The target is an ABM domain-containing protein from Simonsiella muelleri.

Target sequence: MIGAVSDCSVPLENQAEFEKLMSDFIRYTRRQPGCIYYDFGRVAGNSTQYIVVQKWATEADLENYLADPEFRLKVMKIIKLAKDLLAVETFNLLI

Starting antibody Fv, numbered sequentially along each chain: VH: QVQLVQSGAEVKKPGSSVKVSCKASGGSSRVRGISWVRQAPGQGLEWMGSIGSLTGIANYAQKFQGRVTITADESTSTAYMELSSLRSEDTAVYYCARPTFVSLDHWGQGTLVTVSS VL: DIQMTQSPSSVSASVGDRVTITCRASQGVYIFLNWYQQKPGKAPKLLIYAYSNLQSGVPSRFSGSGSGTDFTLTISSLQPEDFATYYCQQLRKGGTFGQGTKVEIK

Predicted complex (target, then binder):
């Protein structure tokens, strides 16, 4: 299983739209083959920071998702609203 | 606004090590996530590795595996890249850069490391 | 590692010319394709991220396109300040750069 984490900063004026687009994006992502978990939250004590956490059954499932044209269309809208969106970190889940 | 300020130029002997620092300030001052890229004189950009912003786990280009160590000190907002067993072909400008989800959008000024006998 | 091949290695062009630079990845890189501009003695500057999005402050004469393994940077009307070397970069696995394309203004 593959875990993935990322974080981003979203300016206060963009948060309502960001969370709306993320809700749609999460519904899309959770339907993808091999998606076990995908959610996001605001960092406690930091009003502009968000964390995304993910689980995928296999690396191939994650790669198929990243290759999907709908992933591209949806993610492009989201990345325009965030600042300091950091690279996704992946790791093998041992349990 | 994120700013990345690197340590000064160094002259090193073959077989020694160099440790370059990269201090982050402004915006998010986190130093996990920093990537290291070098450029030999007259040559292109070469990615060396990065340290994960949340996990703190470093990943290295295969060429540098075993010779490079990338670390971060959150208490001083400073990232480090150490390259060991220096050779003359390691003469380059070394950059730190802050990755986003998709890109490297903020870069340090660069640090010239000269390896000469 | 994913290999990135840029073409051409250099270009000589006049102000007002259209310049096209191509980049090919050894395997698919999805949206994780970027373009950088570097002037002599300076750090690289991000121009295009996620293969087609202009970074803030970048003139609209720059555009990116492509899909899969093949990507293109276009300068629609070359200006004197566009003299530089341009690099593509994939950020899908690691961060491999193309070898660069030097654009010279006559």
């Amino acid at each position: 299983m593959i875990g993935a984490v990322s974080d981003c900063s979203v300016p206060l004026e963009n948060q309502a739209e960001f969370e709306k687009l993320m809700s749609d994006f999460i519904r899309y992502t959770r339907r993808q083959p091999g998606c076990i978990y995908y959610d996001f939250g605001r960092v406690a004590g930091n009003s502009t920071q968000y964390i995304v956490v993910q689980k995928w059954a296999t690396e191939a499932d994650l790669e198929n998702y990243l290759a999907d044209p709908e992933f591209r269309l949806k993610v492009m809208k989201i990345i325009k609203l965030a600042k300091d969106l950091l690279a996704v970190e992946t790791f093998n889940l041992l349990i | 606004q994120v700013q990345l300020v690197q340590s000064g130029a160094e002259v090193k002997k073959p077989g020694s090590s160099v440790k370059v620092s990269c201090k982050a300030s402004g915006g998010s001052s986190r130093v996990r996530g920093i990537s290291w890229v070098r450029q030999a004189p007259g040559q292109g950009l070469e990615w060396m590795g990065s340290i994960g912003s949340l996990t703190g786990i470093a990943n290295y280009a295969q060429k540098f595996q075993g010779r490079v160590t990338i670390t971060a000190d959150e208490s001083t907002s400073t990232a480090y890249m150490e390259l060991s067993s220096l050779r003359s072909e390691d003469t380059a400008v070394y950059y730190c850069a802050r990755p986003t989800f998709v890109s490297l959008d903020h870069w340090g000024q660069g640090t010239l490391v000269t390896v000469s006998s | 590692d994913i290999q990135m091949t840029q073409s051409p290695s250099s270009v000589s062009a006049s102000v007002g010319d259209r310049v096209t630079i191509t980049c090919r990845a050894s395997q698919g890189v999805y949206i994780f394709l970027n373009w950088y501009q570097q002037k002599p003695g300076k750090a690289p500057k991000l121009l295009i991220y996620a293969y087609s999005n202009l970074q803030s402050g970048v003139p609209s004469r720059f555009s990116g396109s492509g899909s899969g393994t093949d990507f293109t940077l276009t300068i629609s009307s070359l200006q004197p300040e566009d003299f530089a070397t341009y690099y593509c970069q994939q950020l899908r696995k690691g961060g491999t750069f193309g070898q660069g394309t030097k654009v010279e203004i006559k």

Every structure and binding outcome here comes from computational prediction, and none has been measured.

## Light-chain 92

What happens when CDR-L3 takes the swap light-chain R92F?

Prediction: a gain over the starting design. The arginine forms a salt bridge with target E63, whereas phenylalanine packs against both E63 and L66. Covering this partly nonpolar helix surface seems to be worth more than the charge pair. This variant becomes the baseline.

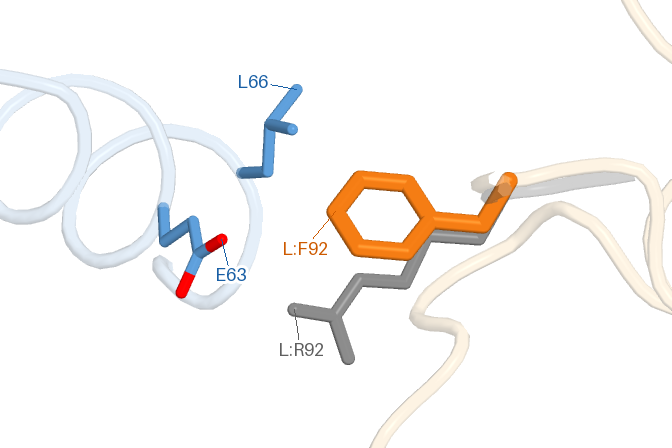
Light-chain R92F beside target E63 and L66, with the old side chain gray, the new one orange and target residues blue. The close-ups each come from a single predicted structure, whose polar contacts are dashed; the description keeps to bonds found in a majority of the models.

## Heavy-chain 52 and 101

How does the baseline respond to heavy-chain G52A in CDR-H2 together with F101L in CDR-H3?

Prediction: a loss. Alanine rests against target E89, which glycine only grazes. Leucine keeps the backbone hydrogen bond to target L85 and the packing with I79 and L85, but gives up V75 and V88. A less well filled hydrophobic patch is a plausible cause, though the pair leaves the blame open. Neither swap is kept.

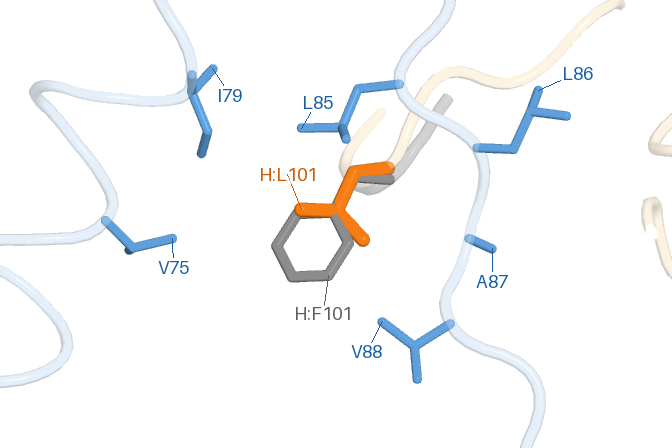
Heavy-chain F101L among target V75, I79, L85 and V88.

## Heavy-chain 53 and light-chain 30

What comes of combining heavy-chain S53A in CDR-H2 with light-chain Y30V in CDR-L1?

Prediction: the pair loses ground and is dropped. Alanine retains the backbone hydrogen bond to target E89, but loses serine's side-chain bond there and its contact with L86. Valine touches target L66 and F71, where tyrosine spans E63, L66 and A67. Either smaller side chain could be responsible.

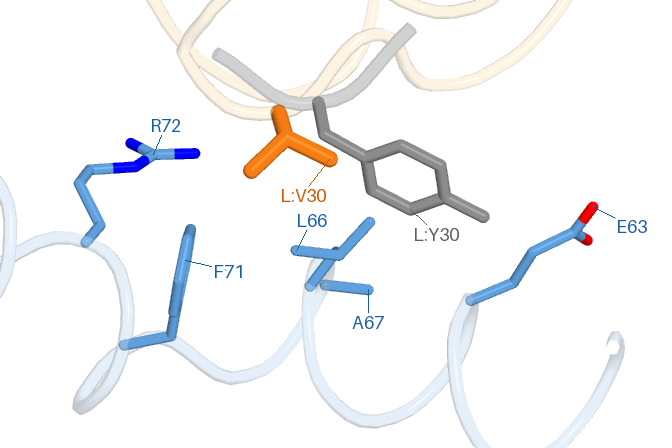
Light-chain Y30V near target E63, L66, A67 and F71.

## Light-chain 31 and 32

How do the neighboring CDR-L1 swaps light-chain I31M and F32W fare?

Prediction: together they bring a gain. Isoleucine contacts only target R72, while the longer, flexible methionine lies across F71, R72, V75 and M76. Tryptophan reaches target L66 and F71 from a position that had no stable contact. Nearby, light-chain A50 and S52 pick up hydrogen bonds to target R72, and light-chain Y49 meets target M76. Broader hydrophobic coverage probably helps, although the credit cannot be divided. Both swaps join the baseline.

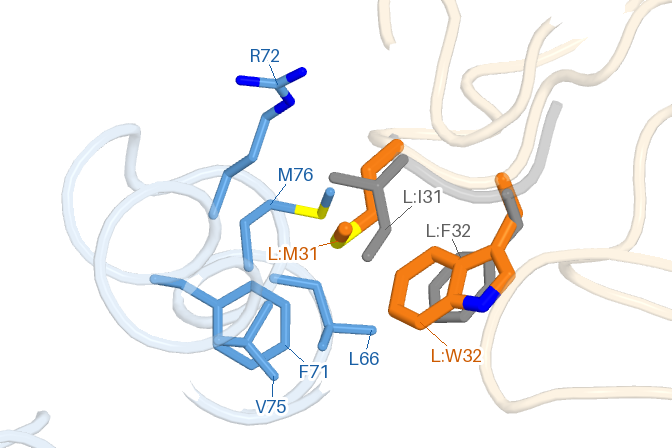
Light-chain I31M and F32W against target L66, F71, R72, V75 and M76.

## Light-chain 31

What does a negative charge do here, through light-chain M31E?

Prediction: a large loss. Glutamate forms a salt bridge with target R72 but gives up F71, V75 and M76, and a few contacts elsewhere disappear too. The site is mostly nonpolar despite that arginine, so a charge pair is apparently poor compensation for the packing. Methionine stays.

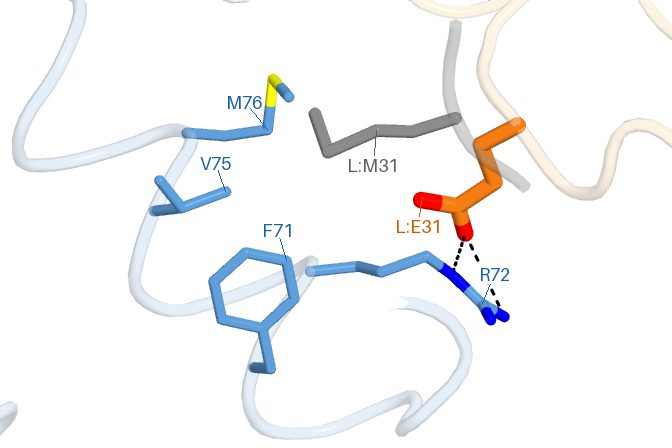
Light-chain M31E with target F71, R72, V75 and M76.

## Heavy-chain 30 and light-chain 53

What follows from two conservative swaps, heavy-chain R30K in CDR-H1 and light-chain N53Q in CDR-L2?

Prediction: essentially no change. Lysine preserves the salt bridge to target D7 and adds contact with L86. Glutamine stays against target M76 but lacks asparagine's hydrogen bond to R72, and light-chain A50 slips off M76. These differences may be minor or may cancel. The baseline stands.

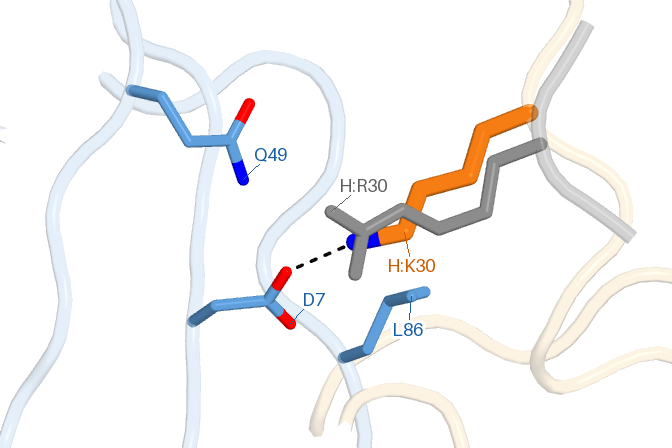
Heavy-chain R30K near target D7, Q49 and L86.

## Heavy-chain 55 and 99

Where do heavy-chain T55S in CDR-H2 and P99R in CDR-H3 leave the design?

Prediction: ahead, with a gain. Serine keeps threonine's backbone and side-chain hydrogen bonds to target E89, shedding only the packing. Arginine settles against target A87, whereas proline merely brushes L86. Heavy-chain F101 also loses touch with target I79. The new contact or a less constrained loop might help, but neither swap is isolated. Both are carried forward.

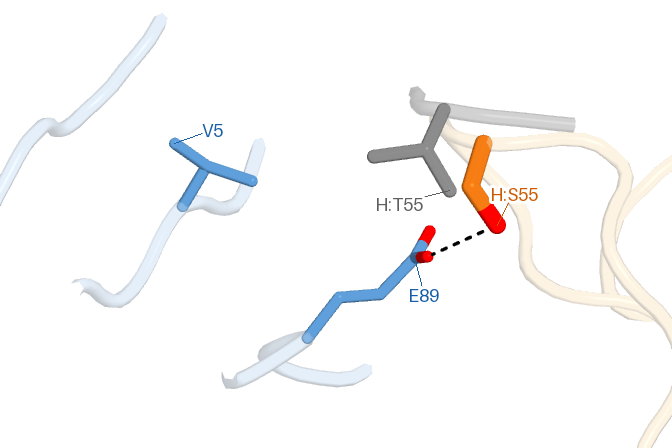
Heavy-chain T55S beside target V5 and E89.

## Heavy-chain 101

What does heavy-chain F101L do by itself?

Prediction: it produces a loss. Leucine holds the backbone hydrogen bond and packing with target L85, but again fails to reach V75 and V88. Light-chain Y30 also loses its contacts with target E63 and L66. The broad aromatic ring seems to fill the space between the target's helix and strand better, so phenylalanine remains.

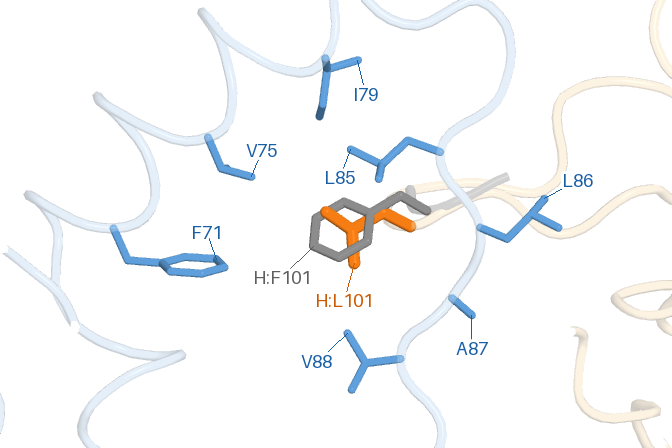
Heavy-chain F101L with target V75, I79, L85 and V88.

## Heavy-chain 102 and light-chain 50

What is the effect of adding hydroxyls through heavy-chain V102T in CDR-H3 and light-chain A50S in CDR-L2?

Prediction: the variant is about level with the baseline. Valine packs against target I79, while threonine only skims I79 and M76. Serine keeps alanine's contacts with target R72 and M76 and adds a side-chain hydrogen bond to R72. That bond may offset the weaker packing, or neither may matter much. The pair is not adopted.

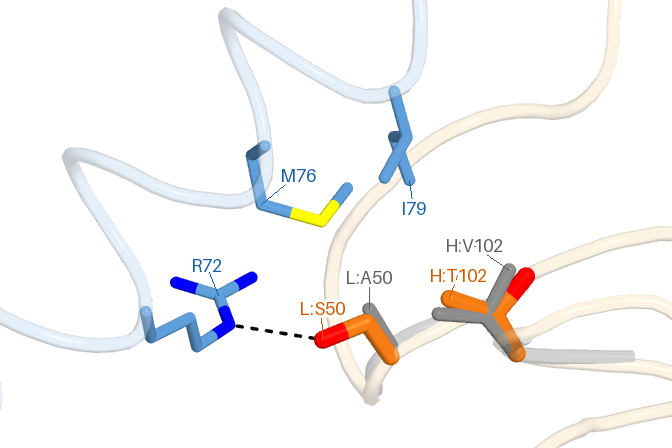
Light-chain A50S and heavy-chain V102T near target R72, M76 and I79.

## Heavy-chain 98 and light-chain 92

How does heavy-chain R98K in CDR-H3 work out alongside light-chain F92S?

Prediction: the loss is large. Lysine maintains the salt bridge to target D84, but serine makes no lasting contact where phenylalanine covers target L66. Light-chain Y30 also loses its hydrogen bond to target E63, and light-chain M31 leaves target M76. Given the earlier gain from R92F, the missing ring is the likelier cause, though lysine may contribute. Both swaps are discarded.

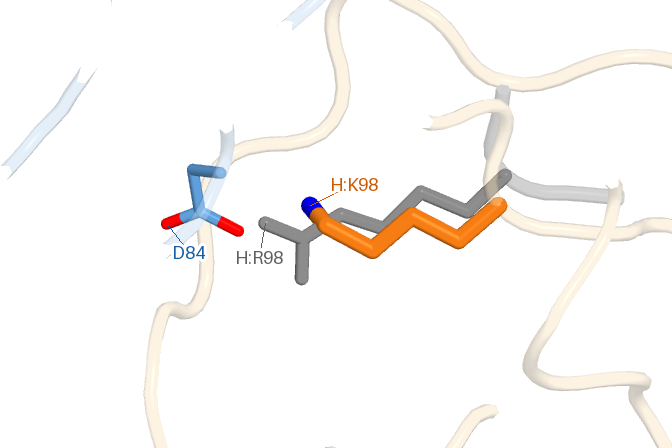
Heavy-chain R98K beside target D84.

## Heavy-chain 55

What happens with a positive charge in CDR-H2, from heavy-chain S55K?

Prediction: a loss relative to the baseline. Lysine keeps the backbone hydrogen bond to target E89 but loses the side-chain one, and no salt bridge forms. Heavy-chain S53 gains a bond to E89, while light-chain Y30 loses contact with target E63 and L66. A short hydroxyl side chain appears better placed for this glutamate than a long amine. Serine is retained.

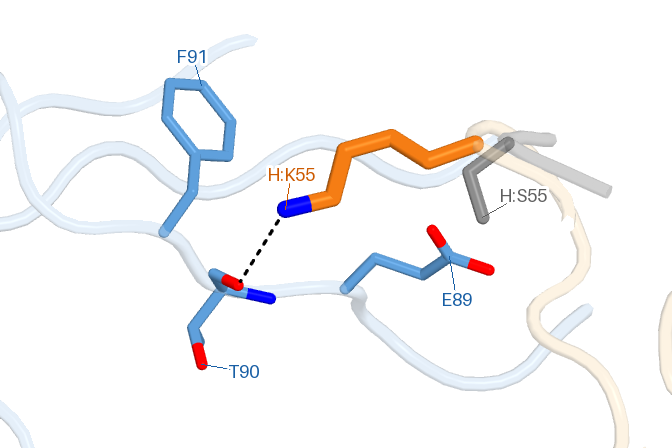
Heavy-chain S55K near target E89, T90 and F91.

## Light-chain 30 and 53

What results from introducing two charges, light-chain Y30R and N53D?

Prediction: this combination comes out as a loss. Arginine forms a salt bridge with target E63 and bonds to its backbone, still touching L66 and A67, though tyrosine's packing on E63 is gone. Aspartate stays on target M76 and adds salt bridges to R72 and K80. The contacts look favorable and do not readily explain the result. The baseline is unchanged.

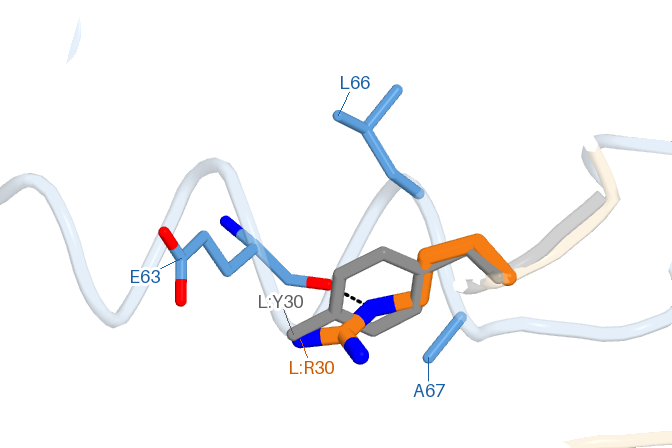
Light-chain Y30R with target E63, L66 and A67.

## Light-chain 53

How does light-chain N53D fare alone?

Prediction: no appreciable gain or loss. Aspartate again pairs with target R72 and K80 while keeping asparagine's contact with M76. The attraction may only just repay the cost of stripping water from the charges. Asparagine stays, and suspicion for the previous loss shifts to Y30R.

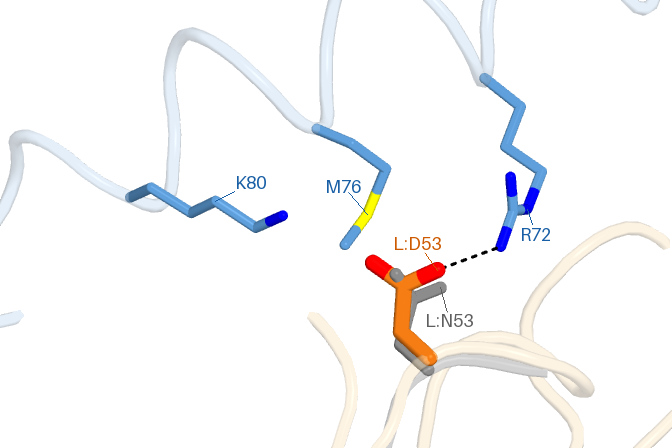
Light-chain N53D among target R72, M76 and K80.

## Light-chain 30

And what about light-chain Y30R alone?

Prediction: it brings a large loss. Arginine still touches target L66 and A67, but this time makes no salt bridge to replace tyrosine's hydrogen bond and packing with E63. Since the paired variant loses even with that bridge, the ring's fit along the helix probably matters more than charge. Tyrosine keeps its place.

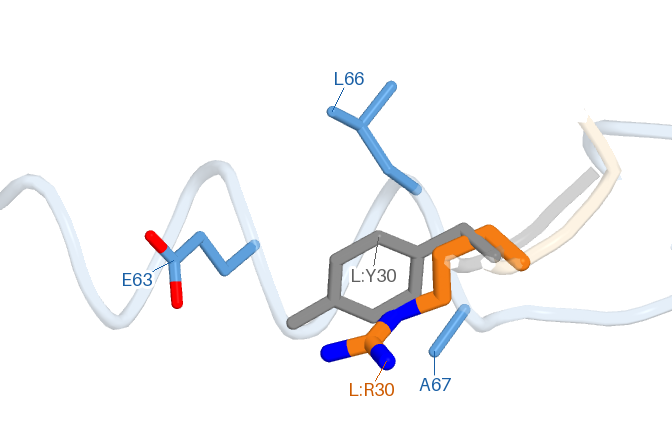
Light-chain Y30R on its own, beside target E63, L66 and A67.

## Light-chain 51 and 53

What do light-chain Y51F and N53H do in CDR-L2?

Prediction: the result is much the same as the baseline. Phenylalanine lies against target R72 just as tyrosine does, suggesting the hydroxyl is dispensable. Histidine keeps the contact with target M76 and adds a hydrogen bond to R72, with no evident net benefit. Neither is carried forward.

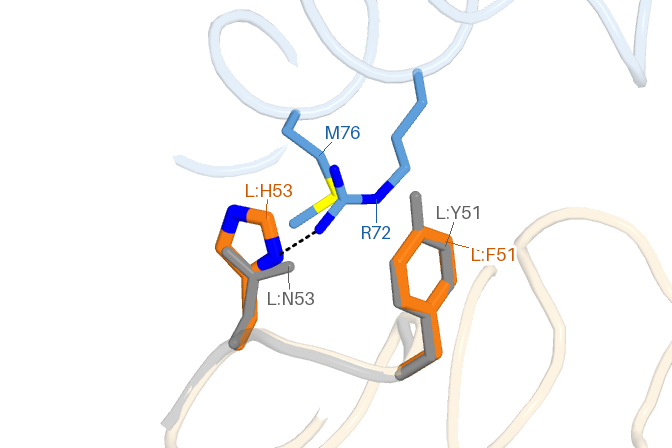
Light-chain N53H and Y51F near target R72 and M76.

## Heavy-chain 53 and 99

How does the design take two hydrophobic swaps, heavy-chain S53M and R99L?

Prediction: with a large loss. Methionine gives up serine's contact with target L86 and backbone hydrogen bond to E89, and leucine scarcely reaches target A87, where arginine packs. Heavy-chain L54 comes away from target V5, S6 and D7. Heavy-chain R32 finds target D7 and E89, and heavy-chain I57 finds target F91, suggesting a shift to a less favorable pose. Either swap could drive it, and both are dropped.

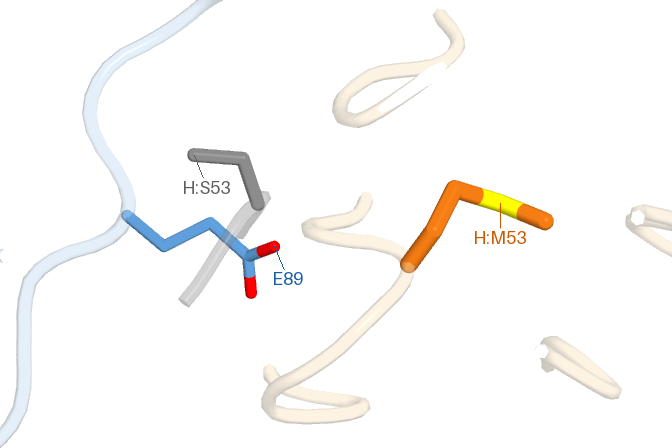
Heavy-chain S53M near target E89, with the old binder laid onto the new pose.

## What the predictions favor

The best design carries light-chain I31M, F32W and R92F with heavy-chain T55S and P99R. It shows a large predicted gain over the start, and its modelled interface is moderately confident.

Final sequence: VH: QVQLVQSGAEVKKPGSSVKVSCKASGGSSRVRGISWVRQAPGQGLEWMGSIGSLSGIANYAQKFQGRVTITADESTSTAYMELSSLRSEDTAVYYCARRTFVSLDHWGQGTLVTVSS VL: DIQMTQSPSSVSASVGDRVTITCRASQGVYMWLNWYQQKPGKAPKLLIYAYSNLQSGVPSRFSGSGSGTDFTLTISSLQPEDFATYYCQQLFKGGTFGQGTKVEIK

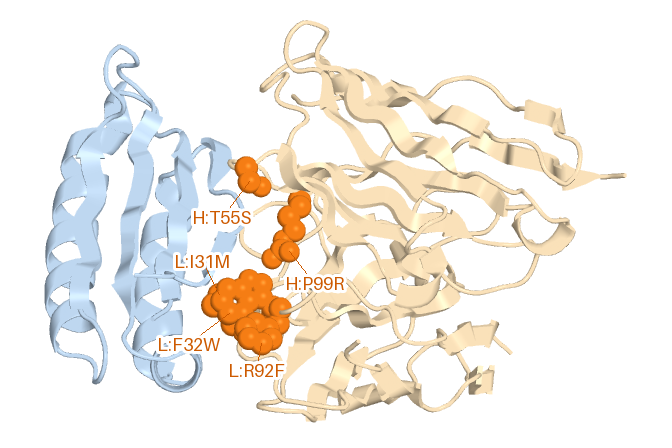
The final complex, with the target pale blue, the binder pale orange and side chains that differ from the start as orange spheres.

On the target's helices, the predictions favor large aromatic or hydrophobic side chains. Light-chain Y30, W32 and F92 gather around target L66, with the tyrosine also bonding to E63, while light-chain M31 covers target F71, R72, V75 and M76. Heavy-chain F101 links target V75 to L85 and V88, and does better than leucine.

Around target E89, small hydroxyl side chains appear to suit heavy-chain 53 and 55, allowing backbone hydrogen bonds while heavy-chain L54 rests on target V5, S6 and D7. Arginine at heavy-chain 99 packs against target A87, though its own contribution is never isolated.

Salt bridges persist from heavy-chain R30 to target D7, heavy-chain R98 to target D84, and light-chain K93 to target E59 and E63. Adding more is not a reliable route to a predicted gain, and light-chain 53 accepts several polar side chains with little effect. The predictions argue against trading packing for charge at light-chain 30, 31 or 92, shrinking the aromatic anchors, and placing long side chains beside target E89.